The target is an Asp23/Gls24 family envelope stress response protein from Intrasporangiaceae.

Target sequence: MFPSAGSDSADTLVVREWVLVGQLREVVVGIAGVTPTQIVVGLDANQCVSARVHITATYGAVLADAAGTVRDAVGATLVDLLGSDALPEDGVPVDVVIDDITP

Starting nanobody, numbered sequentially along the chain: EVQLVESGGGTVQPGGSLRLSCEVSGTIIFVLATGWDRQAPGKQRELVATIFAGGRPIYADSVKGRFAISRDKDKNTVYLEMNNLKPEDTAVYYCDVFGGNPATGMPYDSWGQGTQVTVSS

Modelled complex:
Amino acid sequence: MFPSAGSDSADTLVVREWVLVGQLREVVVGIAGVTPTQIVVGLDANQCVSARVHITATYGAVLADAAGTVRDAVGATLVDLLGSDALPEDGVPVDVVIDDITP
Amino acid sequence: EVQLVESGGGTVQPGGSLRLSCEVSGTIIFVLATGWDRQAPGKQRELVATIFAGGRPIYADSVKGRFAISRDKDKNTVYLEMNNLKPEDTAVYYCDVFGGNPATGMPYDSWGQGTQVTVSS
Repeated sequence: MFPSAGSDSADTLVVREWVLVGQLREVVVGIAGVTPTQIVVGLDANQCVSARVHITATYGAVLADAAGTVRDAVGATLVDLLGSDALPEDGVPVDVVIDDITP
Repeated sequence: EVQLVESGGGTVQPGGSLRLSCEVSGTIIFVLATGWDRQAPGKQRELVATIFAGGRPIYADSVKGRFAISRDKDKNTVYLEMNNLKPEDTAVYYCDVFGGNPATGMPYDSWGQGTQVTVSS
């Protein structure tokens, strides 16, 4: 899905930002027991890339394991896409937030 | 402050080739992702190709195998080589950049007009 050129909301992403977030979303979609709801990629004043990933987890999942799997997968994907020059030496900070648990 | 200038468009016959350039100037510190999209008259704007800072490209299905995106970091320039062009590739082509200028995070409107690519016999 392509962001509309006519979108005037504060949640309109730059097209290439939306593409980057989409790559991360595809990785999270492939993880059993979770559904991504929102992914935010940030770049702070020190040019440190970070991500926050919101998920819904399936009832019965071990939440710590699911969050860890998401965090590791997103972090690895960011390293792969962006290369080491764009990333902090000790890895990309990825926060995983579980918004809901569904049956 | 940050400016994107597309060039290299033109009119070609089906099967022809063109190379588009996007020169990025102004205060740019760090590019995370950049690429091309296009809009034909009466149609919605669509993604064409993206290249990430690590060098990995991705393409829309409609252009895979025919288009190649590349980046020259020394010149802050992004290229789109378009081969085996078809009438359905006719559109205005726009580039944009997502990058690490914390003061801007700017949405990039294509400057002026983009670059027109027309494929017709």

All structures and binding effects here are computed, and only experiments could confirm them.

## Round 1: CDR3

Phe98→Glu + Gly100→Ile is predicted to boost binding. Phe98 lay against target Arg16, Glu17 and Leu20. In a shifted pose, Glu98 contacts target Trp18 and Val19 and hydrogen-bonds to the backbone of Val19 and Leu20, plausibly because a carboxylate suits exposed amides near the start of a helix. Ile100 covers target strand residues Val41, Gly42 and Leu43, which glycine hardly reached. Either mutation could be responsible, and both enter the incumbent, the best design so far.

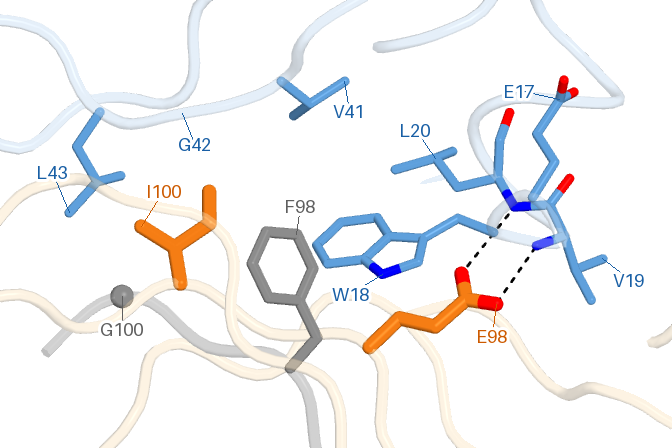
Phe98→Glu + Gly100→Ile near target Trp18, Val19, Leu20 and Leu43, with old side chains gray, new ones orange and target residues blue. The close-ups each come from a single predicted structure, whose polar contacts are dashed; the discussion ignores those that don't recur across predictions.

## Round 2: CDR2

With Phe52→Val + Ala53→Phe, the modelled interface deteriorates sharply. The Phe52 ring spanned two target helices, touching Val19, Leu20, Gln23 and Leu81, whereas valine reaches only Leu81. Phe53 adds target Ala86, but that apparently cannot make up for the lost packing. The incumbent stays.

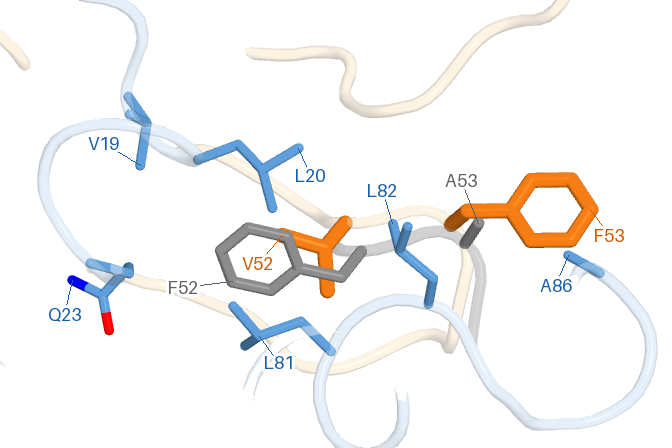
Phe52→Val + Ala53→Phe beside target Leu20, Gln23, Leu81 and Ala86.

## Round 3: CDR3

Gly99→Trp + Pro107→Tyr leaves predicted affinity about the same. Trp99 finds no lasting partner, while Tyr107 keeps proline's contact with target Trp18 and adds Leu20 and Val41. The extra packing brings no net gain, and neither mutation is kept.

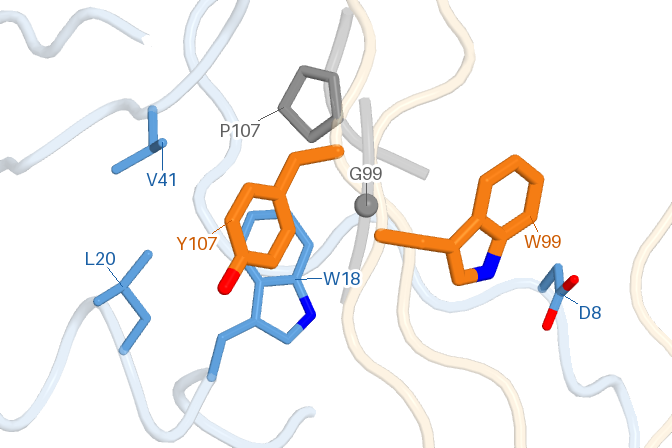
Gly99→Trp + Pro107→Tyr with target Trp18, Leu20 and Val41.

## Round 4: CDR1 and CDR3

The pair Leu32→Trp + Pro102→Leu makes the modelled interaction weaker. Trp32 retains target Leu20 and Leu82 but trades Trp18 for Val41, and Leu102 loses the backbone hydrogen bond to target Gln47. Either change could explain why the incumbent holds.

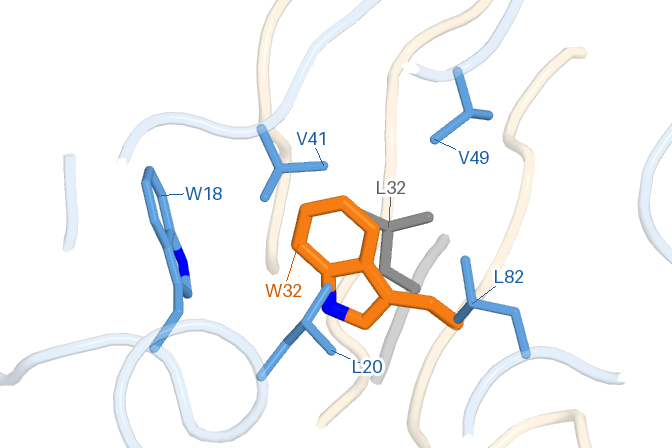
Leu32→Trp among target Trp18, Leu20, Val41 and Leu82.

## Round 5: CDR2

Gly55→Phe + Arg56→Ile is predicted to diminish binding greatly. No reliable pose emerges, so the new contacts are unknown. Isoleucine cannot reproduce Arg56's salt bridge to target Asp80, and replacing glycine may strain the loop. Both are discarded.

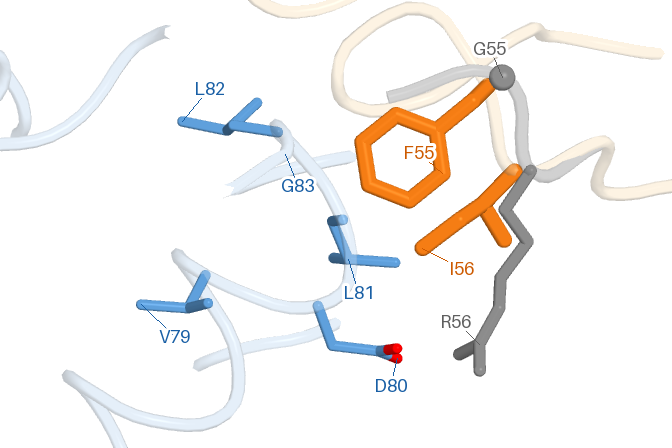
Gly55→Phe + Arg56→Ile laid onto the incumbent's pose near target Asp80 and Leu81.

## Round 6: CDR1 and CDR3

Predicted affinity is lower for Phe30→Leu + Glu98→Asp + Pro102→Arg + Pro107→Leu. Leu30 only grazes target Leu43 and Val49, where phenylalanine packed. The shorter Asp98 bonds to the backbone of target Val19 but not Leu20, position 102 loses its bond to target Gln47, and Leu107 still meets target Trp18. Small losses may add up, and the incumbent remains.

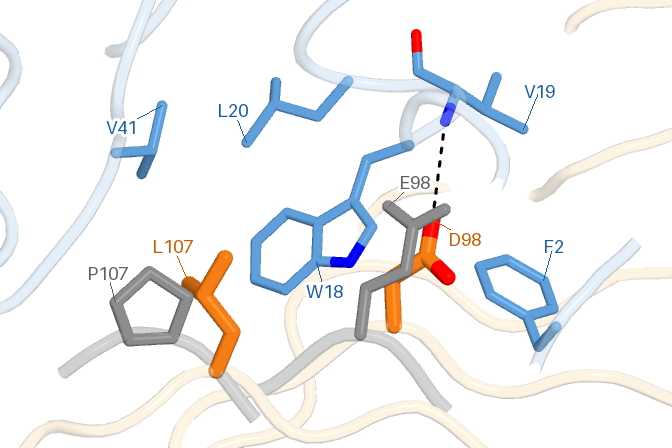
Glu98→Asp and Pro107→Leu around target Trp18, Val19 and Leu20.

## Round 7: CDR1 and CDR2

Leu32→Ile + Phe52→Ala leaves the modelled interaction much weaker. Ile32 keeps leucine's partners, but Ala52 touches only target Leu81, and binder Glu98 loses its bond to target Leu20. As in round 2, removing the ring is the likelier cause. The pair is dropped.

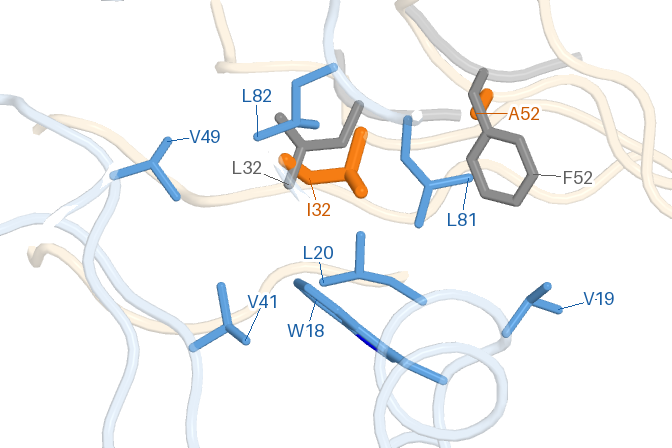
Leu32→Ile + Phe52→Ala facing target Trp18, Leu20, Leu81 and Leu82.

## Round 8: all three loops

Under Leu32→Met + Arg56→Asn + Glu98→Val + Gly99→Val, the modelled interface deteriorates markedly. Valine's side chain cannot hydrogen-bond, and in a shifted pose Val98 lies against target Arg16 and Glu17, much as Phe98 did. Asn56 replaces the salt bridge to target Asp80 with hydrogen bonds, Met32 exchanges target Trp18 for Val41, and Val99 has no stable contact. The causes cannot be separated, and nothing is kept.

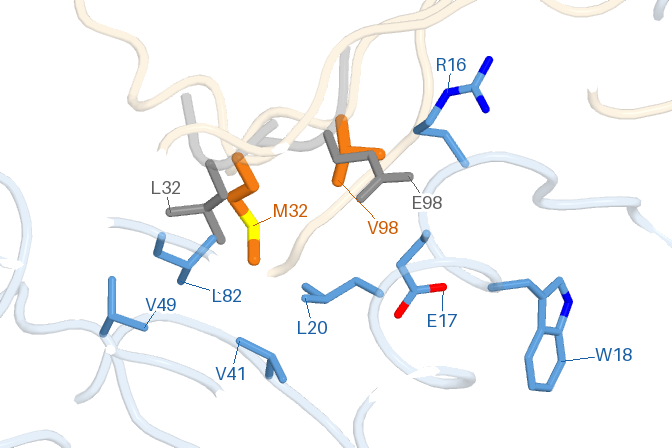
Leu32→Met and Glu98→Val with target Arg16, Glu17, Leu20 and Val41.

## Round 9: CDR2 and CDR3

Ala53→Arg + Glu98→Asp is predicted to leave binding essentially unchanged. Arg53 adds a salt bridge to target Asp85, a hydrogen bond to the Leu82 backbone and packing on Ala86. As the pose shifts, Asp98 pairs with target Arg16 but lacks the bond to Leu20. Gains and losses may cancel, and the incumbent stands.

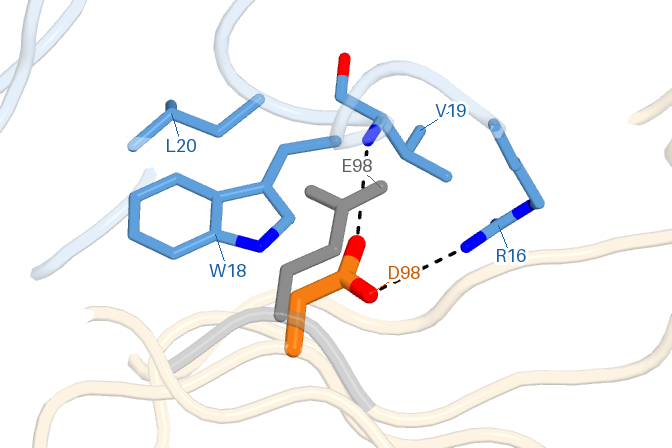
Glu98→Asp beside target Arg16, Trp18, Val19 and Leu20.

## Round 10: CDR2 and CDR3

The modelled interface improves with Ala53→Arg + Tyr108→Ser. Alanine touched only target Leu82, while arginine again reaches Asp85, Ala86 and the Leu82 backbone, this time with binder Glu98 intact. Its long chain can lie on nonpolar surface while its charged tip meets the acid. Position 108 scarcely touches target Trp18 before or after, so Arg53 is the likelier contributor, though it is not tested alone. Both join the incumbent.

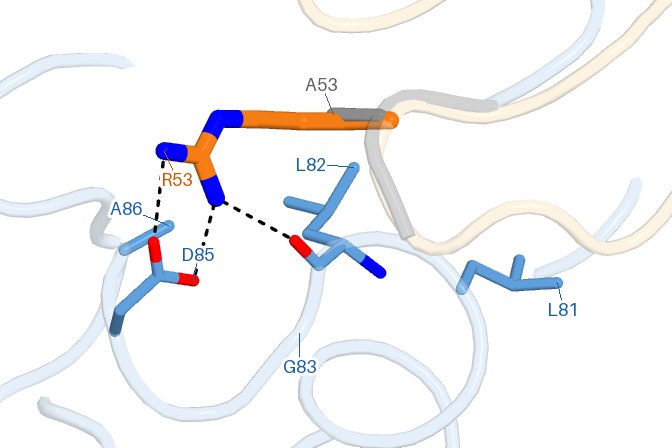
Ala53→Arg next to target Leu82, Asp85 and Ala86.

## Round 11: all three loops

Phe30→Leu + Pro57→Thr + Ile58→Leu + Asp109→Gly has little effect on predicted affinity. Leu30 and Leu58 make looser contact than their predecessors, Gly109 gives up a hydrogen bond to target Trp18, and position 57 stays off the target. Binder Gly105 regains a backbone bond to target Leu43, but the contacts do not fully explain this tolerance. The incumbent is unchanged.

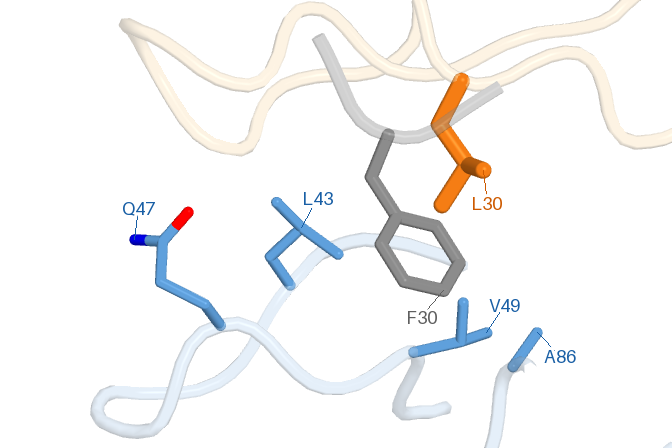
Phe30→Leu near target Leu43, Val49 and Ala86.

## Round 12: CDR3

Glu98→Ala + Asp109→Glu is predicted to diminish binding. Ala98 loses both bonds to the target backbone, and Glu109 leaves target Trp18 for Val14. Since round 11 tolerated the loss of Asp109, removing Glu98 probably matters more. Neither is adopted.

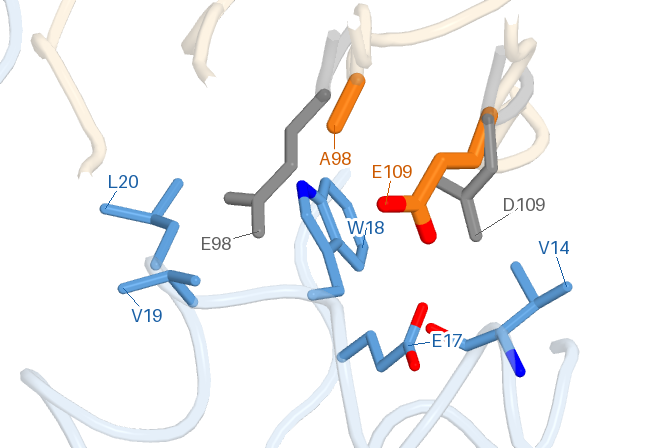
Glu98→Ala + Asp109→Glu with target Val14, Trp18, Val19 and Leu20.

## Round 13: CDR2

Predicted affinity is far lower with Phe52→Arg + Gly54→Tyr. The complex cannot be modelled with confidence. Arginine would bring charge into the ring's largely nonpolar site, and tyrosine could crowd the spot where Gly54 bonds to the backbone of target Leu81. The incumbent is retained.

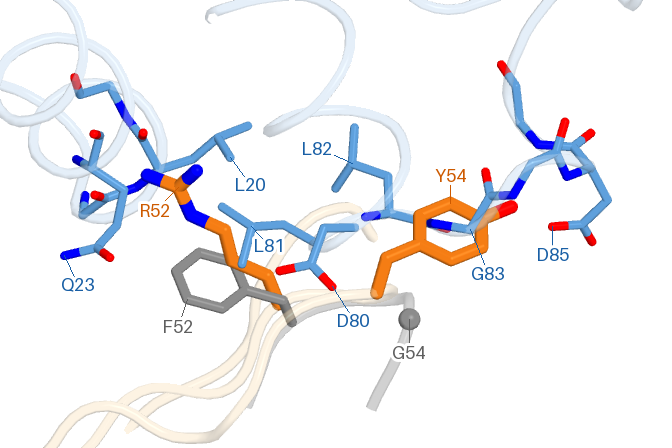
Phe52→Arg + Gly54→Tyr superimposed on the incumbent's pose near target Leu20, Gln23, Leu81 and Leu82.

## Round 14: CDR2 and CDR3

With Arg56→Lys + Ile58→Leu + Pro102→Arg + Met106→Glu, the modelled interaction gets stronger. Lys56 preserves the salt bridge to target Asp80 and packing on Leu81, and Leu58 still meets target Val19 and Gln23. Position 106 has no persistent contact. Arg102 restores the backbone bond to target Gln47, which had faded in the incumbent, though the same mutation lacked that bond in round 6. The contacts do not single out a cause, and all four are carried forward.

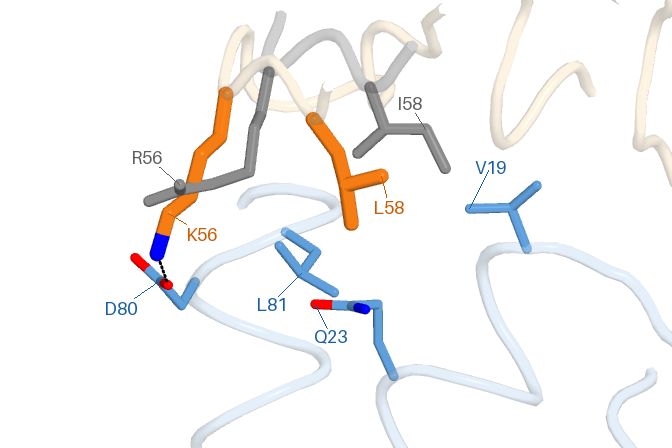
Arg56→Lys and Ile58→Leu against target Val19, Gln23, Asp80 and Leu81.

## Round 15: CDR2 and CDR3

Phe52→Arg + Gly99→Val is predicted to diminish binding severely. Again there is no trustworthy pose. Gly99 only brushed target Trp18, and Val99 allowed a pose in round 8, so suspicion falls on Arg52, shared with round 13. Both are set aside.

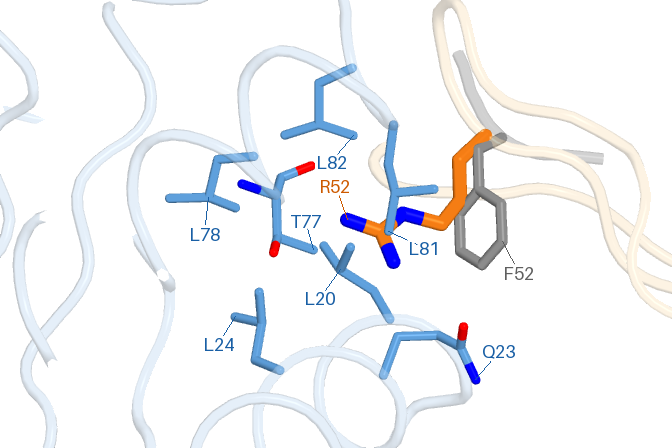
Phe52→Arg laid onto the incumbent's pose among target Leu20, Gln23 and Leu81.

## Round 16: CDR2

The modelled interface deteriorates with Phe52→Trp + Leu58→Gly. Tryptophan keeps all of phenylalanine's partners, but Gly58 abandons target Val19 and Gln23, and binder Thr50 also loses Val19. That lost packing may be the cause, although the larger ring could contribute. The incumbent stays.

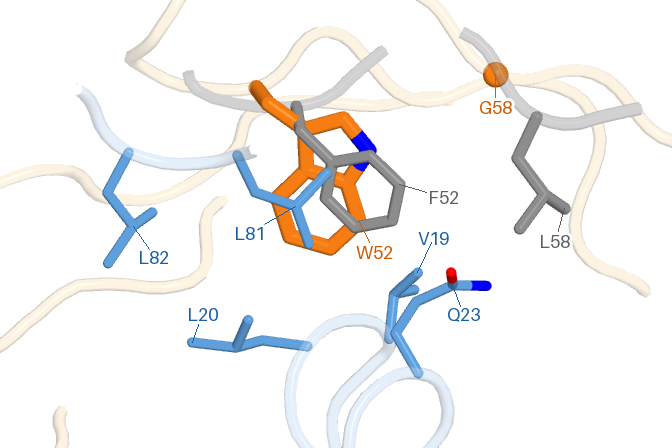
Phe52→Trp + Leu58→Gly by target Val19, Leu20, Gln23 and Leu81.

## Round 17: CDR2 and CDR3

Leu58→Ile + Glu98→Leu + Arg102→Ala + Asp109→Gly makes the modelled interaction far weaker. The pose shifts, and Leu98 rests on target Leu13 and Arg16 without glutamate's backbone bonds. Ile58 keeps only target Gln23, while Ala102 and Gly109 lose their bonds to target Gln47 and Trp18. The shift echoes round 8, suggesting that Glu98 helps set the orientation. None is kept.

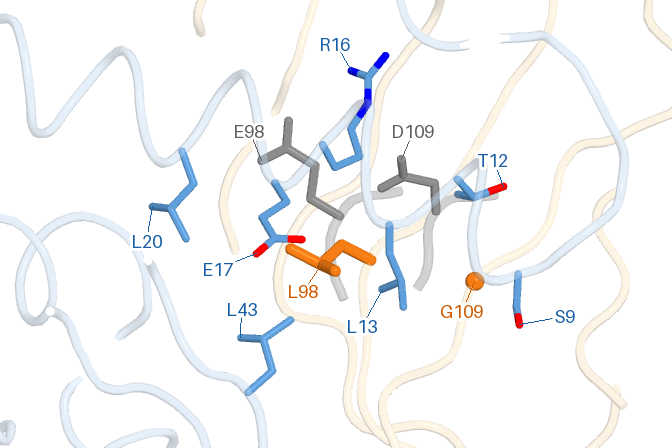
Glu98→Leu and Asp109→Gly near target Ser9, Thr12, Leu13 and Arg16.

## Round 18: CDR1 and CDR3

For Phe30→Val + Pro107→Trp, predicted affinity is lower. Val30 no longer packs against target Leu43, Val49 and Ala86. Trp107 reaches the target's N-terminal Met1, Phe2 and Pro3, but binder Asp109 loses its hydrogen bond to target Trp18. Contacts with a possibly mobile chain end may be poor compensation, and the incumbent holds.

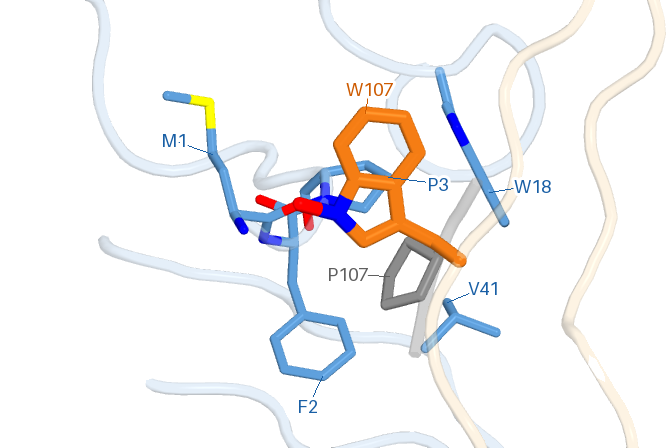
Pro107→Trp with target Met1, Phe2, Pro3 and Trp18.

## What the target wants

The best design is the incumbent from round 14, with far higher predicted affinity than the starting nanobody. It carries Ala53→Arg + Arg56→Lys + Ile58→Leu + Phe98→Glu + Gly100→Ile + Pro102→Arg + Met106→Glu + Tyr108→Ser.

Final sequence: EVQLVESGGGTVQPGGSLRLSCEVSGTIIFVLATGWDRQAPGKQRELVATIFRGGKPLYADSVKGRFAISRDKDKNTVYLEMNNLKPEDTAVYYCDVEGINRATGEPSDSWGQGTQVTVSS

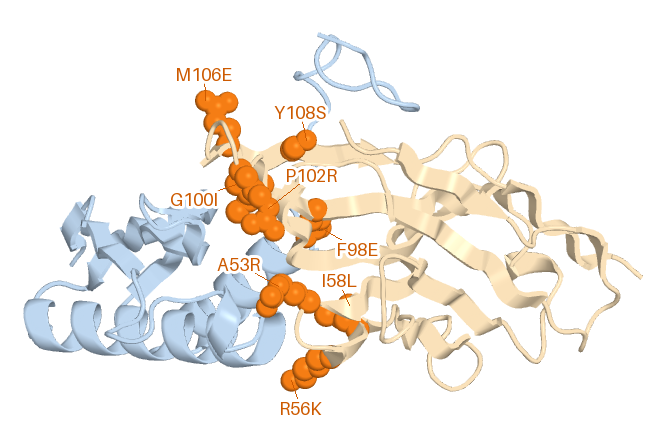
The final complex, with the target pale blue, the binder pale orange and side chains that differ from the start shown as orange spheres.

Although no mutation is tested alone, the predictions favor a nonpolar core with specific polar contacts around it. At the core, binder Phe52 bridges the target helices bearing Leu20 and Leu81. Aliphatic side chains at binder positions 32, 58 and 100 cover target Leu20, Val19 and the Val41 to Leu43 strand, respectively. Binder Phe30 extends this surface, though leucine there can be tolerated.

Around that core, the predictions favor glutamate at binder position 98, bonded to the backbone of target Val19 and Leu20, and basic residues at binder positions 53 and 56, facing target Asp85 and Asp80. They argue against small or charged residues at 52, nonpolar ones at 98 and removing the side chain at 58. Bulky replacements for binder Gly54 and Gly55 are also suspect, and extra bulk at 99 or 107 brings no predicted benefit in the combinations tried.